# Substitutions in a minibinder against a globin domain-containing protein

The target was a globin domain-containing protein from Rhabditomorpha.

Target sequence: MSDDENEENFTQKVIDETCRLSEKQRDIIRRTFANMEKDGVKNGLKIFVRLFSEYPRYKLIWPQFRAIPDSSLMNAIELRRHASVYLKGLGKIIESMRNEEELGKQLARIAQAHIKWNVQRNHVIHMIEPVLEVVKETNGYQLDEETRVAWSVLYQVIANLIEVFRNRALHDH

Starting binder sequence: MKKKNIKKEDASPRNKIILDKIDILDDILIDNELATMFGDPDSPESKKGKKIEDKAFKIKDFLEEQLE

Modelled complex:
Amino acid sequence: MSDDENEENFTQKVIDETCRLSEKQRDIIRRTFANMEKDGVKNGLKIFVRLFSEYPRYKLIWPQFRAIPDSSLMNAIELRRHASVYLKGLGKIIESMRNEEELGKQLARIAQAHIKWNVQRNHVIHMIEPVLEVVKETNGYQLDEETRVAWSVLYQVIANLIEVFRNRALHDH
Amino acid sequence: MKKKNIKKEDASPRNKIILDKIDILDDILIDNELATMFGDPDSPESKKGKKIEDKAFKIKDFLEEQLE
Repeated sequence: MSDDENEENFTQKVIDETCRLSEKQRDIIRRTFANMEKDGVKNGLKIFVRLFSEYPRYKLIWPQFRAIPDSSLMNAIELRRHASVYLKGLGKIIESMRNEEELGKQLARIAQAHIKWNVQRNHVIHMIEPVLEVVKETNGYQLDEETRVAWSVLYQVIANLIEVFRNRALHDH
Repeated sequence: MKKKNIKKEDASPRNKIILDKIDILDDILIDNELATMFGDPDSPESKKGKKIEDKAFKIKDFLEEQLE
């Protein structure tokens, strides 16, 4: 297979994954994220507290988080900084959803960062449930099937793009 | 210290310059966040990432204080 055919196949895979987010799903995500953003740092903290509850190893790996008692996580300056950064990153993806080309760029950027830092796709998948719980809390304590699917597809697209970019790096000779 | 919640579209020319620099720092922090959340803390790369994060937050705090 020629280098031109490999690059076209890679580009098509990125386009295909990006297009899995329908206009309806993008609208659902934008609308429900807007409610989360009304108190973004607090809601970002809730996401990470739920992540650490389900996967304690994420808290225990790093000295700055390990030393913080679980009952104090919502008040932890170190975690607040990370929650703010995470929500800004998610917000940039969601803002780009108005323009399919820009969305593709933001998704590719995030996937490349995962490869750069050797972050695995399961780290992305582990975020789905914590995020969904906070979406539910910030949207009237209701989580209809369409909303659950829309957010899940976003995270699955990111996870799949990580593997697309990783596979490209492995075959780039 | 005043709370700064300035939208870029409403910002003065001076504030727009400062907000553009903050955007660059936010991009660095966003890309680097993965290193400090999911990376191996014993690796030289993750230790360097942590140093970059600390410096970027310091510079960002200073720039936010400069908004009018």

All structures and outcomes here were predicted by a model, and experiments might show something different.

## M37Q and G39L

With the loop substitutions M37Q and G39L, the binder ranked higher than the starting design and became the current lead. M37 had rested against target F48, F52, F65 and H82; in a shifted pose, Q37 instead packed against target W62 and hydrogen-bonded to it. Binder L39 gave target W117 a nonpolar partner, and binder F38 settled against both tryptophans. Neither substitution could be credited alone.

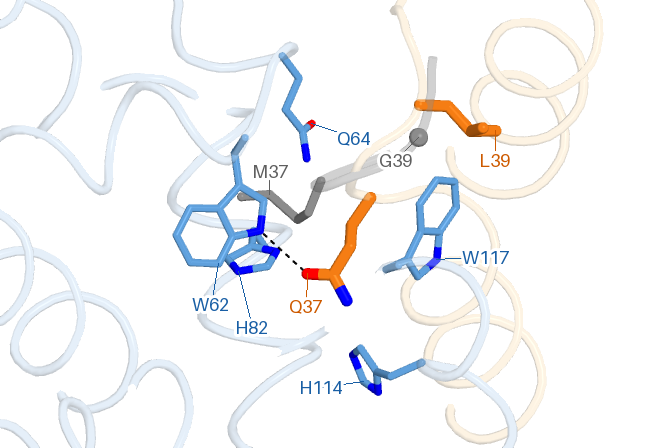
M37Q and G39L, with old side chains gray, new ones orange, and target residues including W62, H82 and W117 blue. Throughout, dashed lines are the polar contacts of just the one model drawn; the description keeps to bonds found in a majority of the models.

## A35P and F38P

A35P in the first helix and F38P in the loop made binding less likely, by the model. F38 had contacted target I61, W62, W117 and V119, whereas P38 found no lasting partner. Although P35 gained a backbone hydrogen bond to target W62, the pose moved, binder Q37 lost its hydrogen bond and L39 left target W117. The lost loop contacts probably outweighed the gain.

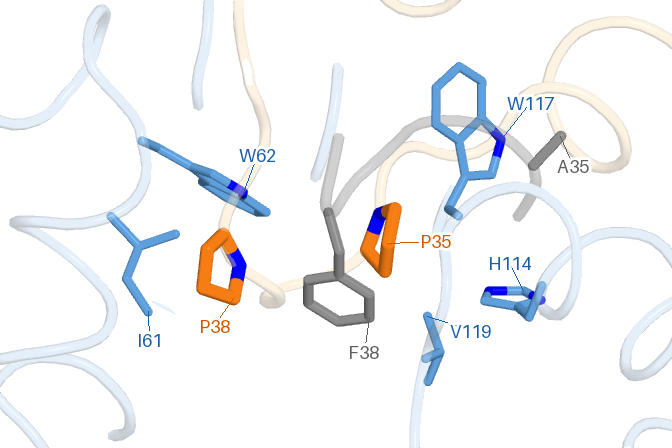
A35P and F38P near target I61, W62, W117 and V119, with the old binder overlaid on the new pose.

## L29H and F57L

Combining L29H in the first helix with F57L in the second gave a variant that ranked far lower and could not be placed reliably. L29 had only grazed target V85, while F57 had lain against target R81 and V85. Either the more polar histidine or the loss of the aromatic ring might have been responsible.

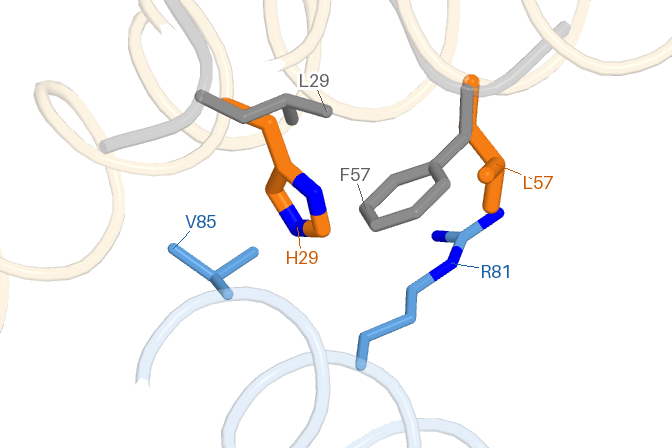
L29H and F57L overlaid on the earlier pose, beside target R81 and V85.

## L34F

The first-helix substitution L34F ranked far lower. Leucine had touched target A113 and made a backbone hydrogen bond to W117; phenylalanine reached target Y86, G89, I110 and H114. Accommodating the larger ring apparently displaced the binder, costing Q37 its hydrogen bond and F38 its packing against target I61 and W62.

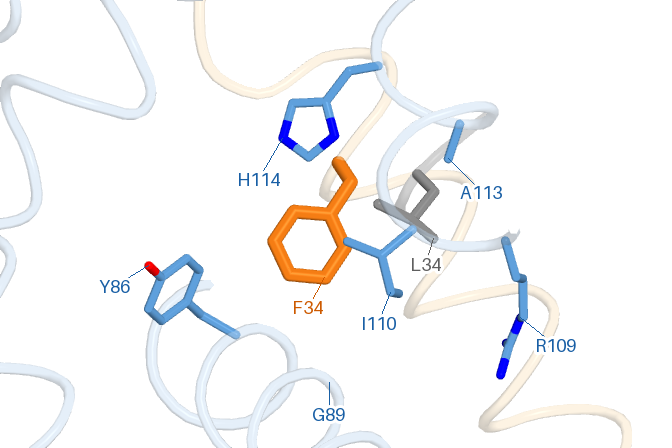
L34F among target Y86, G89, I110, A113 and H114.

## K4S

K4S, in the binder's N-terminal loop, left the ranking essentially unchanged and was not kept. Neither lysine nor serine made sustained contact with the target.

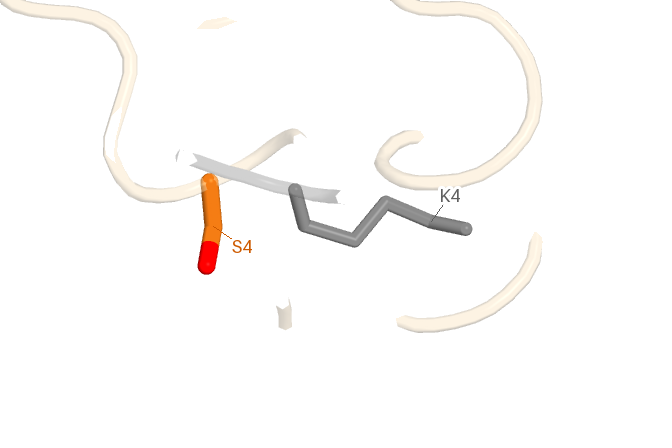
K4S, with no target residue near enough to show.

## L39M

The loop variant L39M was about as likely to bind as the current lead, by the model. Both side chains lay against target W117, suggesting that either nonpolar group suited the indole ring. Leucine stayed.

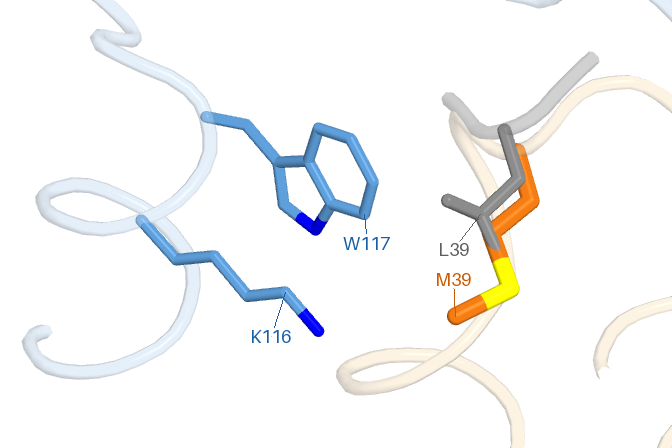
L39M beside target K116 and W117.

## D31Q and E53Y

The model rated binding far less likely with D31Q in the first helix and E53Y in the second. D31 had formed a salt bridge with target R109, and E53 with target R81. The variant had no dependable pose, plausibly because both arginines lost a negatively charged partner.

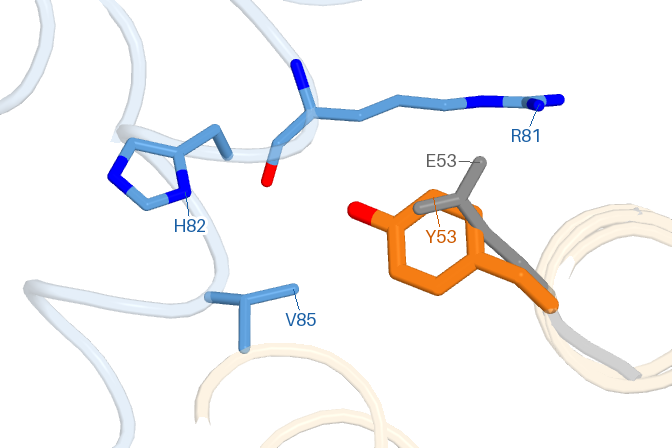
E53Y overlaid on the earlier pose, near target R81, H82 and V85.

## D23N and K58A

D23N in the first helix and K58A in the second ranked higher, and both entered the current lead. D23 had scarcely reached target K92, but the N23 amide hydrogen-bonded to it. Binder position 58 had no persistent contact before or after. The new bond offered an explanation, although the substitutions were not tested separately.

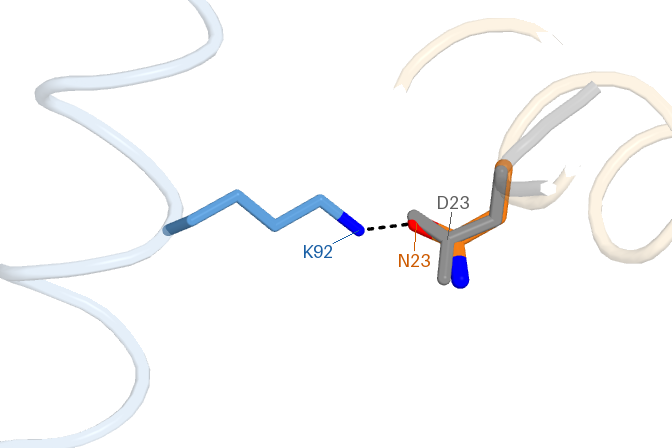
D23N beside target K92.

## N23I and D26N

The first-helix pair N23I and D26N ranked far lower, with no trustworthy pose. Isoleucine's side chain could not reproduce the hydrogen bond to target K92, and neutral asparagine could not replace the salt bridge from D26 to target K88. Either loss could have mattered.

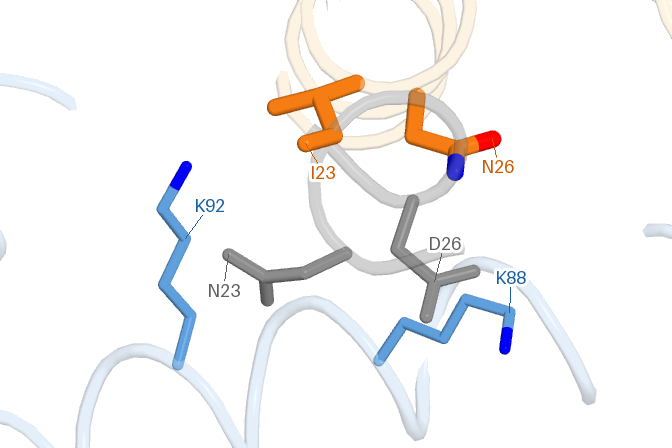
N23I and D26N with target K88 and K92.

## Q37Y and K50W

With Q37Y in the loop and K50W in the second helix, the binder was far less likely to bind, by the model. Y37 packed against target F48 and W62 without glutamine's hydrogen bond. W50 removed a positive charge near target R81 and touched target W62 and P63. However, the binder shifted, losing the N23 hydrogen bond to target K92 and the D27 backbone hydrogen bond to target R109. The new aromatic packing apparently did not compensate.

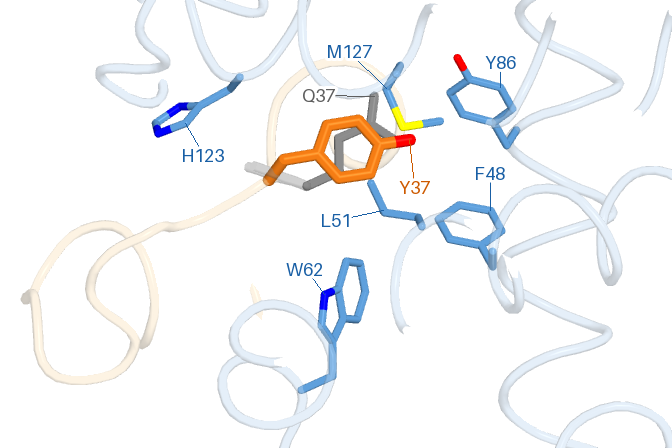
Q37Y near target F48, W62 and Y86, with the old binder overlaid on the new pose.

## D27L and E33I

A far lower ranking followed D27L and E33I, both in the first helix, and the pose became uncertain. D27 had formed salt bridges with target K92 and R109, while E33 had hydrogen-bonded to target H82. Hydrocarbon side chains could supply neither interaction, which may explain the decline.

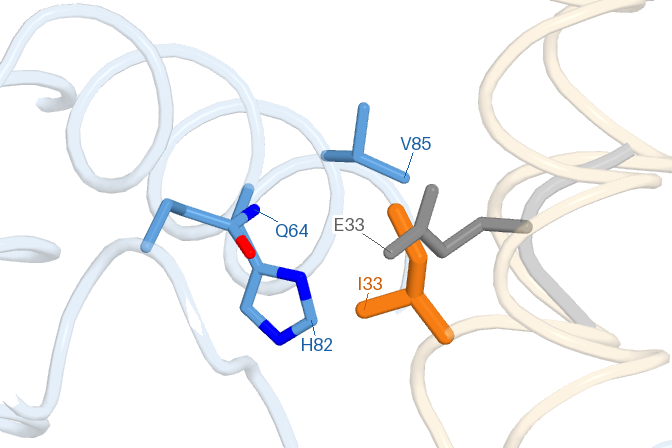
E33I near target Q64, H82 and V85.

## A35G and P41R

The variant carrying A35G in the first helix and P41R in the loop ranked lower. Position 35 still only brushed the target, while R41 added target I61 and W62 to proline's contact with P63. The pose moved, and binder Q37 lost its hydrogen bond. Adding glycine and removing proline may have loosened the backbone that positioned it.

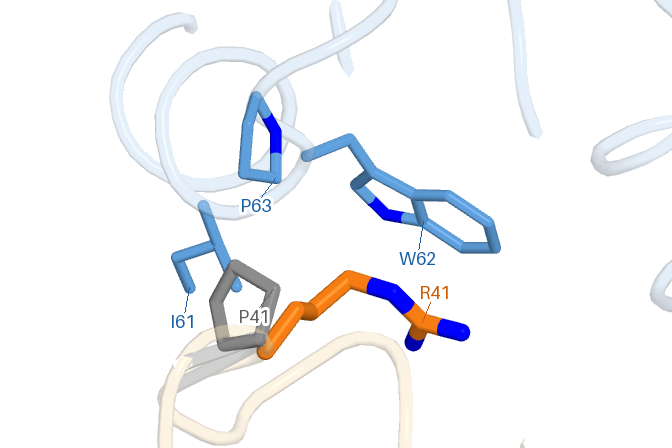
P41R near target I61, W62 and P63, with the old binder overlaid on the new pose.

## E33Y

On its own, E33Y in the first helix made binding more likely, by the model, and joined the current lead. Tyrosine gave up glutamate's hydrogen bond to target H82 but kept the packing against H82 and V85 and extended it to R81. A broad aromatic surface seemed to suit this patch better than a carboxylate.

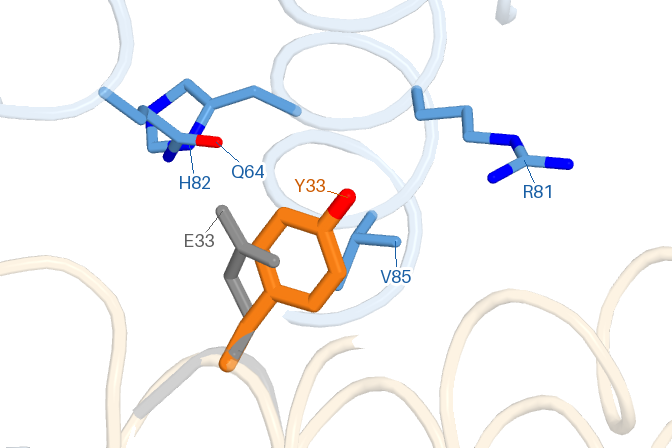
E33Y with target R81, H82 and V85.

## M1K

At the binder's N terminus, M1K made no appreciable difference to the ranking and was not retained. Neither residue engaged the target consistently. Binder L34 gained a backbone hydrogen bond to target W117, without evident benefit.

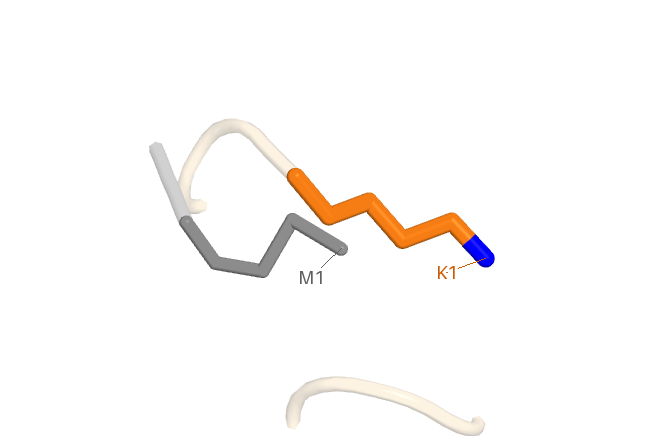
M1K, with the old binder overlaid on the new pose and no target residue close enough to draw.

## Y33E and Q37M

Y33E and Q37M restored two starting residues, in the first helix and loop, and ranked far lower. E33 recovered its hydrogen bond to target H82 but lacked tyrosine's contact with R81. M37 packed against target F48 and Y86, and its hydrogen bond to W62 involved the backbone. In the altered pose, binder F38 left target I61. Both reversions may have contributed.

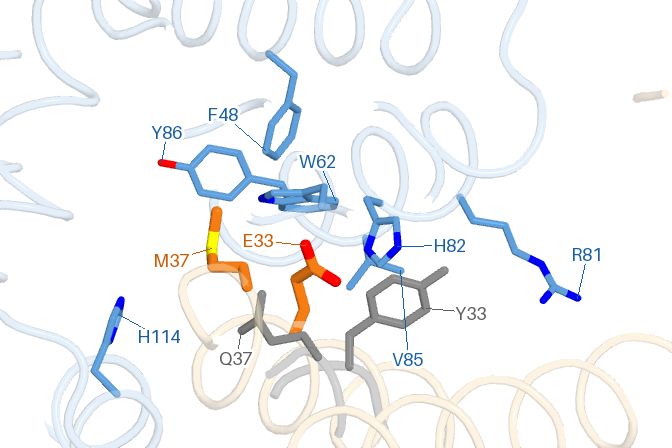
Y33E and Q37M among target F48, W62, R81, H82, V85 and Y86.

## Q37Y

Tested alone, the loop substitution Q37Y made binding far less likely, by the model. Tyrosine lay against target H82 and W117, abandoning glutamine's packing and hydrogen bond with W62. New backbone hydrogen bonds from binder L34 and A35 did not rescue the variant, suggesting that the glutamine contact was hard to replace.

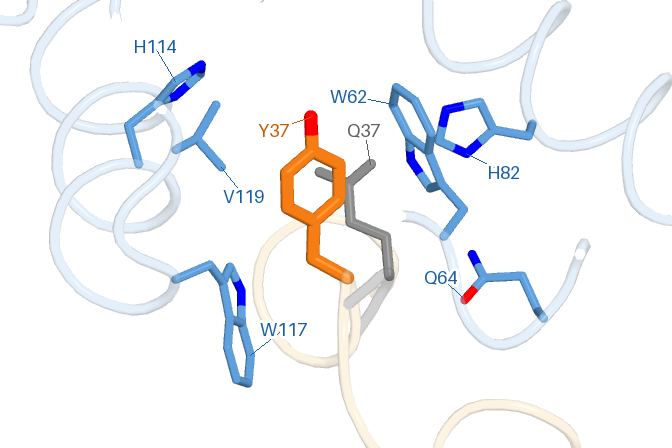
Q37Y near target W62, H82 and W117.

## The final design and what the target wants

The best design was the lead obtained with E33Y, which also carried D23N, M37Q, G39L and K58A. It ranked far higher than the start, and its interface was predicted with confidence.

Final binder sequence: MKKKNIKKEDASPRNKIILDKINILDDILIDNYLATQFLDPDSPESKKGKKIEDKAFAIKDFLEEQLE

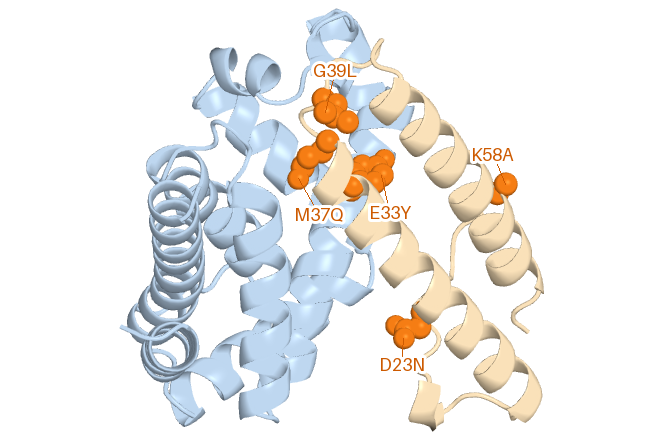
The final complex, with the target pale blue, the binder pale orange and the substituted side chains as orange spheres.

The predictions favored acidic binder residues facing the target's basic ones: D26 with K88, D27 with K92 and R109, D31 with R109, and E53 and D54 with R81. An amide at binder position 23 added a hydrogen bond to target K92. Alongside these, binder I30 and L34 supplied aliphatic packing, while the aromatic Y33 and F57 covered target R81 and V85.

In the binder's loop, the predictions favored glutamine at 37 to hydrogen-bond with target W62, phenylalanine at 38 against both target tryptophans, and leucine or methionine at 39 against target W117. Binder positions 1 and 4 tolerated the changes tried.

The clearest substitutions to avoid were L34F and Q37Y. Paired substitutions also argued, less directly, against neutralizing the salt-bridging acids, shrinking F57, or adding or removing proline around the loop. Extra contacts tended to bring no predicted benefit when they displaced binder Q37 from target W62.